Student: The target is a response regulator receiver protein from Pseudarthrobacter, possibly just one domain of it.

Target sequence: MAARAPLNYETAEITRHIQDLVLNSADLSGFLENLSVFCADELAWFSGDVSCGITVLRPSGAPVMGGSDERSRSLEDEQIRDREGPEVIASLEVGIVSVTDLRSEERWPSFVEAARREKVLSLLALRLHLEGQASAGMIFYSSRPHGFGRDAMAAAHALAAEASKGLRLVLRIVSLQETEENLRAAMASRTPTDLALGVTIGQERCSYAPCSS

Starting minibinder: MSVDEDAIEELQEILEELKELMSEYGEESGHILDFLAQILERLISSAEEISGEEFERLIKFLEKIVDELEELLES

Here is the predicted structure of the unmutated complex.
Amino acid sequence: MAARAPLNYETAEITRHIQDLVLNSADLSGFLENLSVFCADELAWFSGDVSCGITVLRPSGAPVMGGSDERSRSLEDEQIRDREGPEVIASLEVGIVSVTDLRSEERWPSFVEAARREKVLSLLALRLHLEGQASAGMIFYSSRPHGFGRDAMAAAHALAAEASKGLRLVLRIVSLQETEENLRAAMASRTPTDLALGVTIGQERCSYAPCSS
Amino acid sequence: MSVDEDAIEELQEILEELKELMSEYGEESGHILDFLAQILERLISSAEEISGEEFERLIKFLEKIVDELEELLES
């Protein structure tokens, strides 16, 4: 327990910095971008020049992503667009995906092609643990094969744990904002327009669906 | 008092807690507390027209957020 003084110091600084990002970010997209930059910088100490991307999937809206640079944003877009890739699998299924050499990776052919164009040769994707129906992943990209050794892996897990804490709070606030906006929209629509929409919602058109097989 | 007056009073209490945090921590509180205060003010101004179980869940949600922010600021 006492043998972790340097790691405890670094962990406390990680915690403090991510807390500052929570306090100072104006929206989810800005938070994810700033968090991606911070996480990439932290992991660069162990792995050299790396990129980081973070994507949040919620049932109530479009995916929201952030990236530390153009490479990471492009690869987040690719995975969102194709609905496949290492971050998607990590966030939804297995919790962690490590590809030590993309030249031999046979999963996700479209993503691997895009990543190779961006000169990525290894990656590490981790689930961020959220509440409710939201899912999120964090992925690191390196231009070197075997770019994420034991120390980088440990740092990535620590970053993912602290990022999860910050992201849960940010997402609660985003949900609050959406709830308030929905309540205001419902109040604005209680006029005669509400009555017309209510008739349309009656779904009498769906009642005749059997006739048009 | 109407059904919604207890909920409005609870929202106002949460807003007062938030303003105390903003006063205590000043600019250290960043954008998030001001953003929440703006949302709360809008909810309070509209609250008389919204009632029921959905509003009560909103209050519990707000209380949890403010508690987490207070804990974060104190750390």
């Amino acid at each position: 327990m006492a043998a972790r003084a340097p790691l405890n110091y670094e962990t406390a600084e990680i915690t403090r910095h991510i807390q500052d990002l929570v306090l100072n970010s104006a929206d989810l997209s800005g938070f994810l971008e700033n968090l991606s930059v911070f996480c990439a910088d932290e992991l660069a100490w162990f792995s050299g020049d790396v990129s980081c991307g973070i994507t949040v999937l919620r049932p109530s809206g479009a995916p929201v992503m952030g990236g530390s640079d153009e490479r990471s944003r492009s690869l987040e877009d690719e995975q969102i667009r194709d609905r496949e890739g290492p971050e998607v699998i990590a966030s939804l299924e297995v919790g962690i995906v490590s590809v030590t050499d993309l030249r031999s990776e046979e999963r996700w052919p479209s993503f691997v092609e895009a990543a190779r164009r961006e000169k990525v040769l290894s990656l590490l994707a981790l689930r961020l643990h959220l509440e409710g129906q939201a899912s999120a992943g964090m992925i690191f990209y390196s231009s070197r094969p075997h770019g994420f050794g034991r120390d980088a892996m440990a740092a990535a897990h620590a970053l993912a744990a602290e990022a999860s804490k910050g992201l849960r709070l940010v997402l609660r606030i985003v949900s609050l904002q959406e709830t308030e906006e929905n309540l205001r929209a419902a109040m604005a629509s209680r006029t005669p327009t509400d009555l017309a929409l209510g008739v349309t919602i009656g779904q009498e058109r769906c009642s005749y669906a059997p006739c048009s097989s | 008092m109407s059904v919604d007056e207890d909920a409005i009073e609870e929202l106002q209490e949460i807003l007062e807690e938030l303003k105390e945090l903003m006063s205590e921590y000043g600019e250290e509180s960043g954008h998030i507390l001001d953003f929440l205060a703006q949302i709360l003010e809008r909810l309070i101004s509209s609250a008389e027209e919204i009632s029921g179980e959905e509003f009560e869940r909103l209050i519990k949600f707000l209380e949890k957020i403010v508690d987490e922010l207070e804990e974060l600021l104190e750390s």

Tutor: The structures here are computed, so every effect on binding is a prediction rather than a measurement.

Student: What does Arg42Tyr + Leu58Tyr do to the binder?

Tutor: It is predicted to bind much more weakly. Binder Arg42 loses the charge behind its salt bridge to target Glu180, and a bulky ring replaces Leu58, which grazed target Leu176. The mutant cannot be placed reliably, so the cause is unclear.

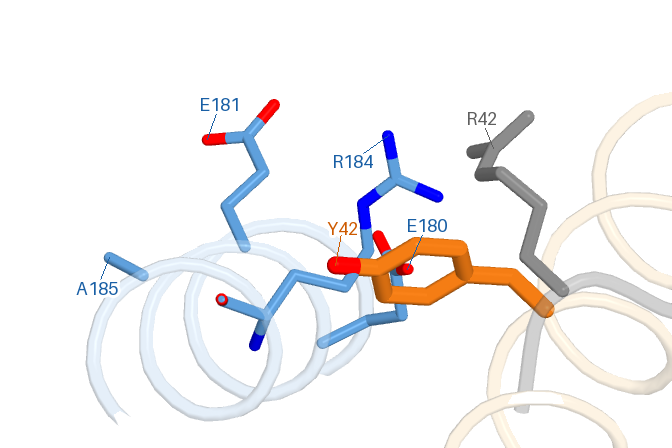
Arg42Tyr overlaid on the earlier pose near target Glu180 and Arg184, with the old side chain gray, the new one orange and target residues blue. The close-ups each come from a single predicted structure, whose polar contacts are dashed; some don't hold up in repeat predictions, and the text doesn't count them.

Student: And Leu36Thr + Arg42Glu?

Tutor: This pair is predicted to destabilize the complex greatly. Binder Glu42 would face the like charge of target Glu180, while Thr36 adds polarity near target Ile173 and Leu176. Either could hurt, but there is no dependable pose to check.

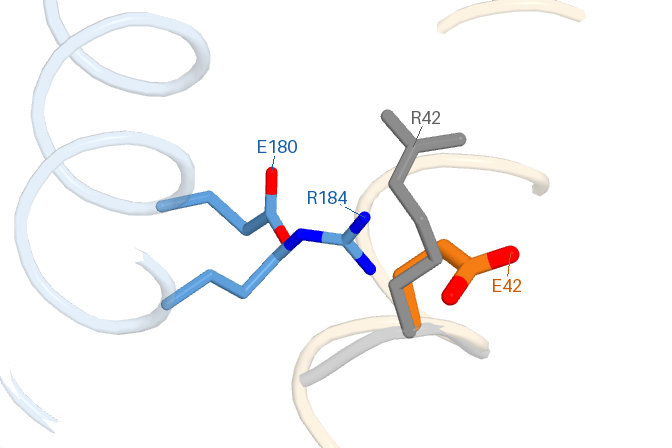
Arg42Glu overlaid on the earlier pose, with target Glu180 and Arg184.

Student: What about Glu49Asp + Leu62Tyr + Ile65Met?

Tutor: The mutant is predicted to bind worse. The original side chains touch target Met187, Leu176 and the Arg172/Ile173/Leu176 patch, respectively. Reshaping them may spoil the fit, though the new pose is too uncertain to tell.

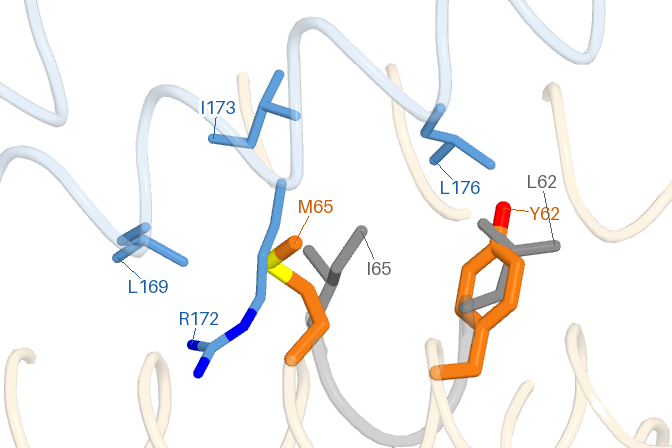
Ile65Met and Leu62Tyr near target Arg172, Ile173 and Leu176.

Student: Ile65Val alone?

Tutor: It is predicted to bind more weakly. Valine, a carbon smaller, keeps target Ile173 but loses Arg172 and Leu176, and the binder shifts. Isoleucine's size and shape seem to suit this largely hydrophobic patch.

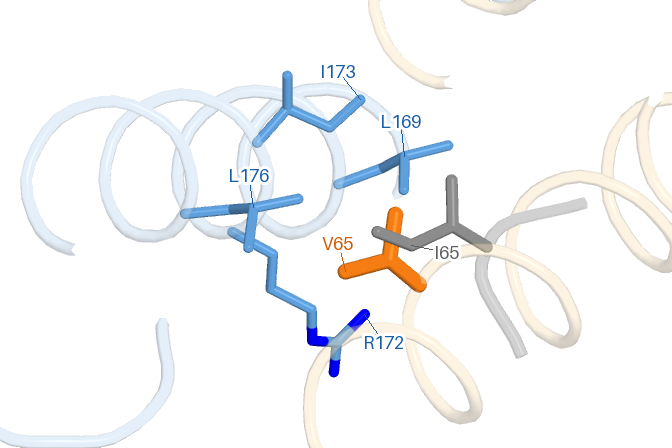
Ile65Val with target Leu169, Arg172, Ile173 and Leu176.

Student: How does His31Tyr + Phe61Gln + Leu72Tyr fare?

Tutor: It is predicted to stabilize the complex and becomes the running best. In the binder's third helix, Tyr72 keeps leucine's contacts with target Gln19 and Leu169, adds Val22, Lys165 and Gly166, and makes a backbone hydrogen bond with Gln19. Binder Tyr31 retains the backbone bond to target Leu23 and trades Asn24 for Ser25 and Ala26. Binder Gln61 keeps target Leu176 but leaves Arg172. The larger ring at 72 may help, but the changes share the credit.

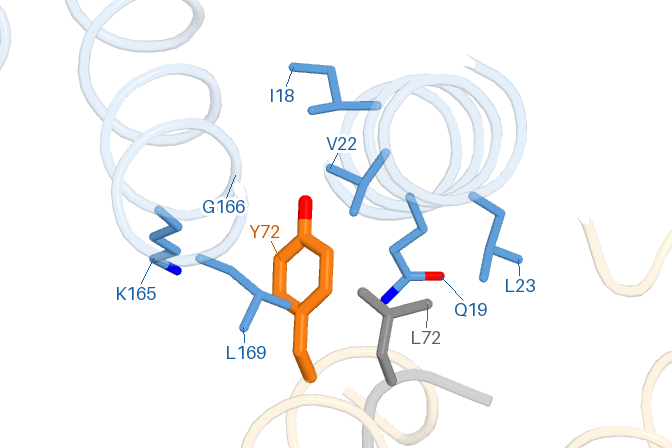
Leu72Tyr among target Gln19, Val22, Lys165, Gly166 and Leu169.

Student: From there, Met1Leu + Leu73Asp?

Tutor: Predicted binding is about the same, so neither is kept. Binder position 1 has no lasting target contact either way. Asp73 gives up leucine's contacts with target Gln19 and Leu23, which may be dispensable or offset by small gains elsewhere.

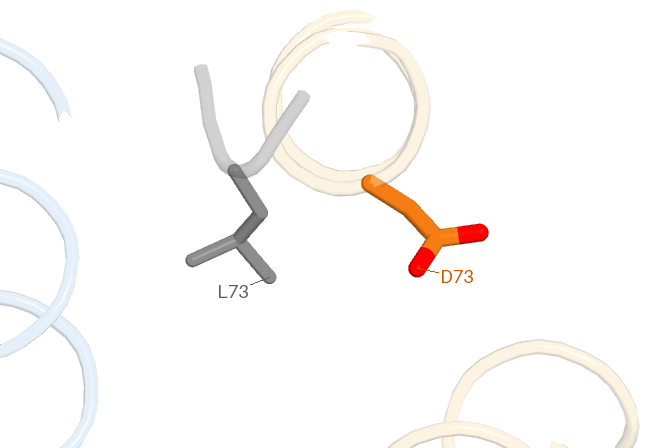
Leu73Asp with the old binder overlaid on the new pose and no target residue near enough to draw.

Student: What happens with Gln61Trp + Tyr72Ile?

Tutor: The complex is predicted to be about as stable, and the running best stands. Binder Trp61 adds target Ser175 to its Leu176 contact. Binder Ile72 loses most of the tyrosine's partners, but keeps target Gln19, touches Leu23 and makes a backbone hydrogen bond with Arg16. Gains and losses may cancel in the shifted pose.

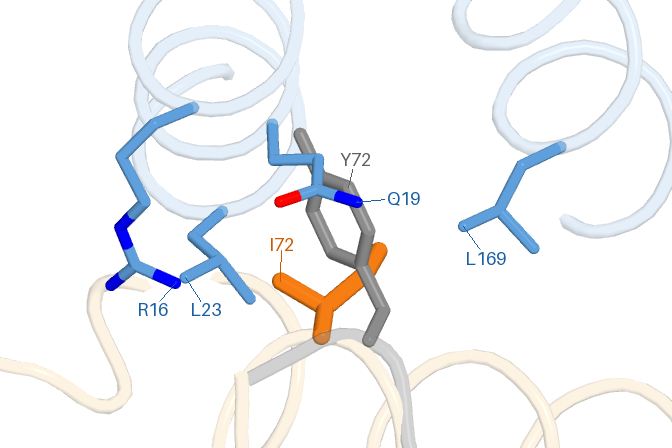
Tyr72Ile with the old binder overlaid on the new pose, beside target Arg16, Gln19 and Leu23.

Student: And Phe35Tyr?

Tutor: It is predicted to bind more tightly and is carried forward. The ring, in the binder's second helix, still lies against target Ile173 and Gln177. The pose shifts, and binder Gln61 gains hydrogen bonds to target Ser175 and Thr179. The added hydroxyl may suit this partly polar surface, or help indirectly through the shift.

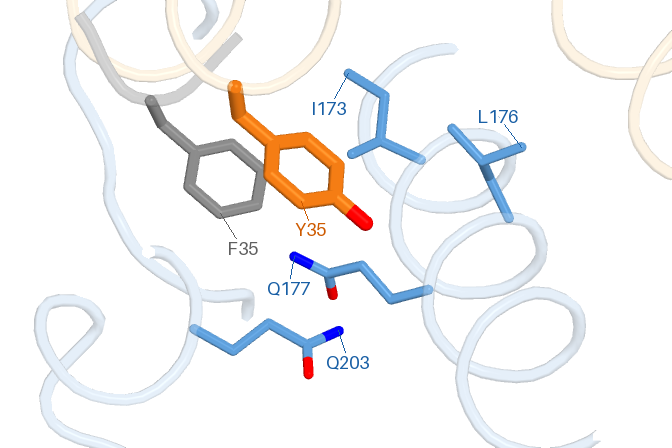
Phe35Tyr with target Ile173, Leu176 and Gln177.

Student: What of Tyr25Val + Leu36Met + Ser75Tyr?

Tutor: That set is predicted to destabilize the complex. Binder Val25 still touches target Leu23, Met36 settles against target Ile173 and Leu176, and Tyr75 reaches target Arg16. Meanwhile, binder Leu58 loses target Glu180, and Gln61 loses target Leu176. New contacts alone do not guarantee a better fit.

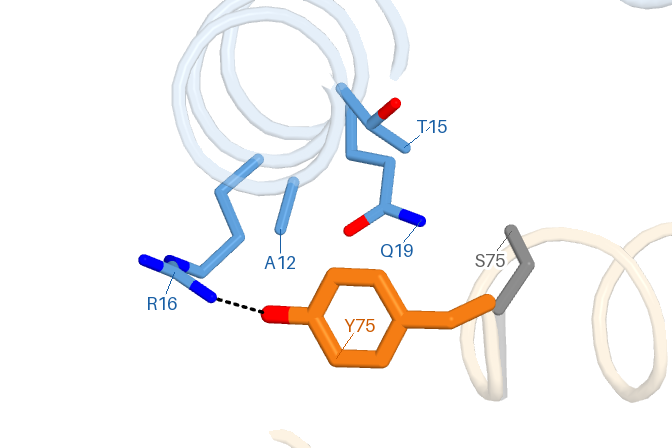
Ser75Tyr near target Thr15, Arg16 and Gln19.

Student: Leu58Ile + Ile65Gln + Tyr72Phe?

Tutor: This mutant is predicted to bind far worse. Binder Phe72 preserves the tyrosine's contacts, but polar Gln65 loses target Ile173 and Leu176. Binder Ile58 leaves target Leu176 and Glu180, keeping Thr179 and gaining Leu183. Binder Gln61's hydrogen bonds vanish too. Poorer hydrophobic cover around target Leu176 is a plausible cause.

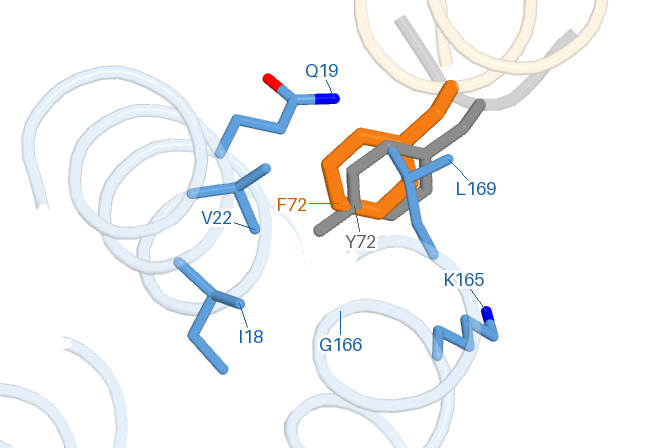
Tyr72Phe among target Gln19, Val22, Lys165 and Leu169.

Student: How about Ile50Val + Glu68Asp?

Tutor: Predicted binding hardly moves, so both are set aside. In a binder loop, Val50 loses target Leu197 but keeps Leu183 and Met187. Binder Asp68 lies less closely along target Arg172 yet retains the salt bridge. Both shorter side chains apparently do enough.

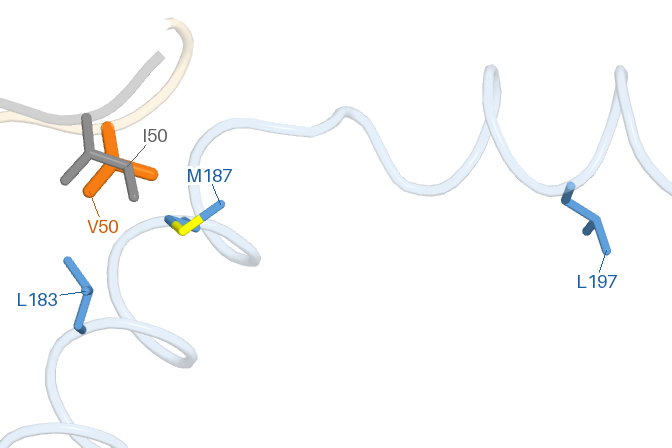
Ile50Val with target Leu183, Met187 and Leu197.

Student: What does Tyr31Phe + Ile32Ala give?

Tutor: It is predicted to bind more weakly. Both binder residues keep their backbone bonds to target Leu23, and Phe31 touches target Ser25 as well as Ala26. Ala32 loses isoleucine's packing against target Leu23 and Ile173, and binder Gln61 loses its bond to target Ser175. This pair alone cannot show which change matters.

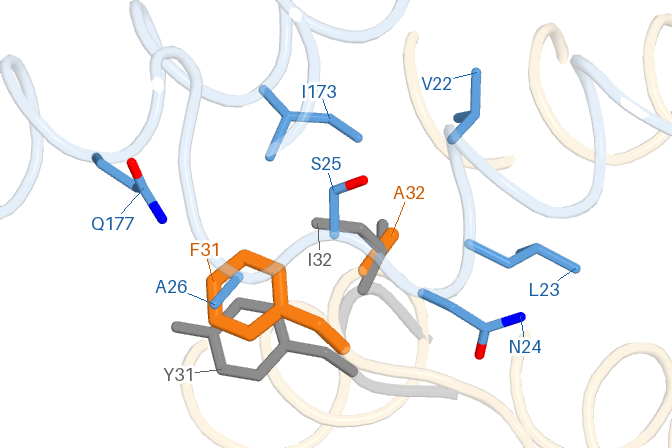
Tyr31Phe and Ile32Ala near target Leu23, Ser25, Ala26 and Ile173.

Student: And Tyr31Ala + Glu54Phe?

Tutor: They are predicted to destabilize the complex severely. Binder Ala31 keeps the backbone bond and still touches target Ala26, while Phe54 adds target Thr179 to its Leu183 contact. Binder Leu58 and Gln61 lose some contacts, but the size of the drop remains unexplained.

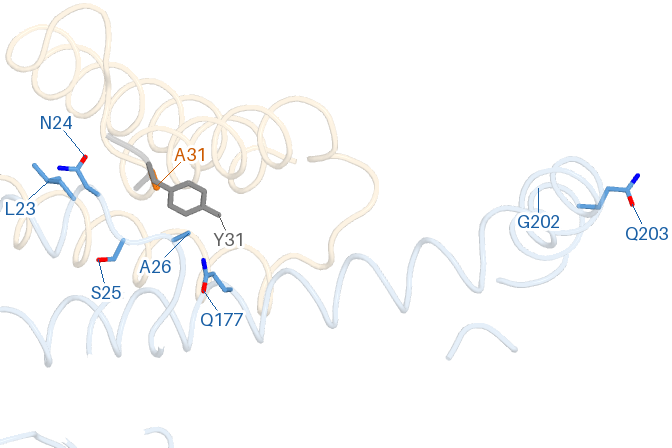
Tyr31Ala near target Leu23, Ser25 and Ala26.

Student: Ile32Ala by itself?

Tutor: It is predicted to bind about as well, and the running best stays. Alanine loses target Ile173 but keeps both its backbone bond and its packing with Leu23. The earlier loss with Tyr31Phe therefore probably reflects the missing hydroxyl, alone or combined with Ala32.

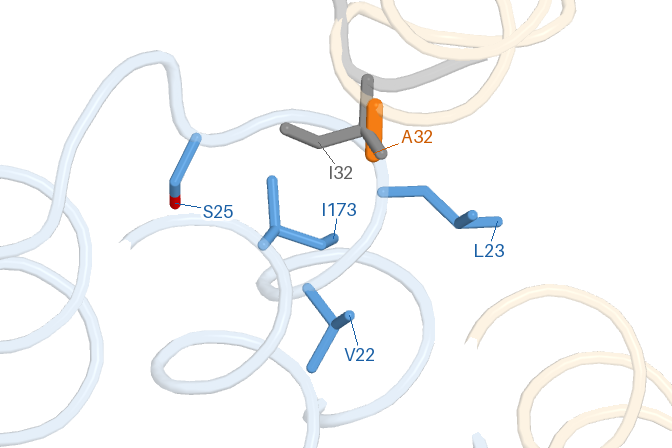
Ile32Ala with target Val22, Leu23 and Ile173.

Student: What about Ile32Ala + Ile39Leu?

Tutor: This is predicted to bind better, and both changes enter the running best. Binder Ala32 behaves as it does alone. Binder Leu39 touches target Leu176 as well as Glu180, where isoleucine reached only Glu180. Since Ala32 alone is neutral, leucine probably supplies the gain, its branch sitting farther from the backbone and nearer that hydrophobic neighbor.

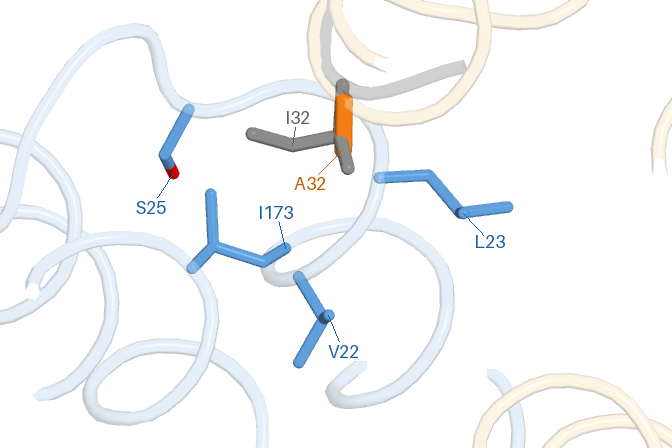
Ile32Ala beside target Leu23, Ser25 and Ile173.

Student: How does Arg42Phe do?

Tutor: Predicted binding is essentially unchanged, so arginine stays. Binder Phe42 sacrifices the salt bridge to target Glu180, but removes a like charge near Arg184 and rests against Arg184 and Met187. The salt bridge thus looks replaceable here, which cautions against blaming its loss alone for the earlier drops.

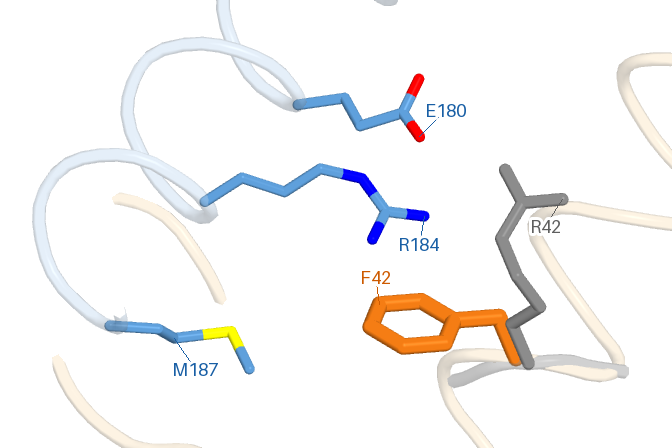
Arg42Phe with target Glu180, Arg184 and Met187.

Student: And Ser29Asp + Leu58Val?

Tutor: The pair is predicted to bind worse. Binder Asp29 loses serine's faint contact with target Leu23, as does binder Tyr25 its packing there. Binder Val58 keeps target Thr179 but loses Leu176 and Glu180. Valine may be too short, though its effect is not isolated.

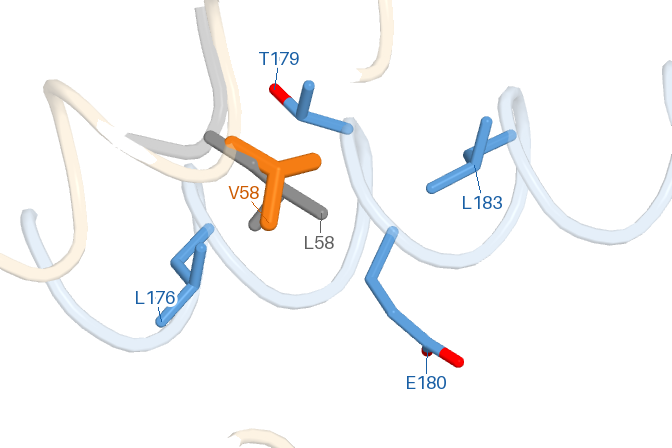
Leu58Val with target Leu176, Thr179, Glu180 and Leu183.

Student: Which design comes out best overall?

Tutor: The one carrying His31Tyr + Ile32Ala + Phe35Tyr + Ile39Leu + Phe61Gln + Leu72Tyr. It is predicted to bind far more tightly than the start, with a confidently modeled interface in which binder Tyr35 also hydrogen-bonds to target Glu180.

Its sequence: MSVDEDAIEELQEILEELKELMSEYGEESGYALDYLAQLLERLISSAEEISGEEFERLIKQLEKIVDELEEYLES

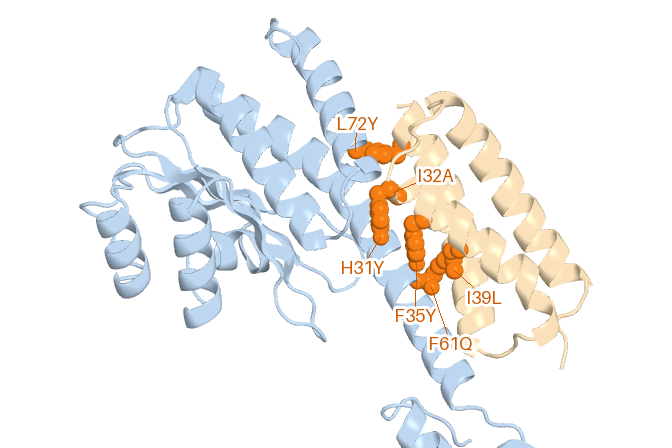
The whole final complex, with the target pale blue, the binder pale orange and side chains differing from the start as orange spheres.

Student: So what does this target want from a binder?

Tutor: The predictions favor hydrophobic cover along the target helix bearing Ile173 and Leu176, supplied by binder Leu39, Leu58, Leu62 and Ile65. Around it, they favor tyrosine at binder 35, a polar Gln61 reaching target Ser175 and Thr179, and an acid at binder 68 facing target Arg172.

At target Leu23, the backbones of binder 31 and 32 make the hydrogen bonds. Tyrosine looks preferable at 31, while 32 can be small. Binder Tyr72 spreads across target Gln19, Val22 and Leu169, although isoleucine is tolerated alongside Trp61. Binder 42 accepts arginine or phenylalanine.

The predictions argue against shrinking binder Ile65. On weaker evidence from combined changes, they also discourage making it polar, replacing Leu58 or Tyr31, and putting an acid at 42 opposite target Glu180.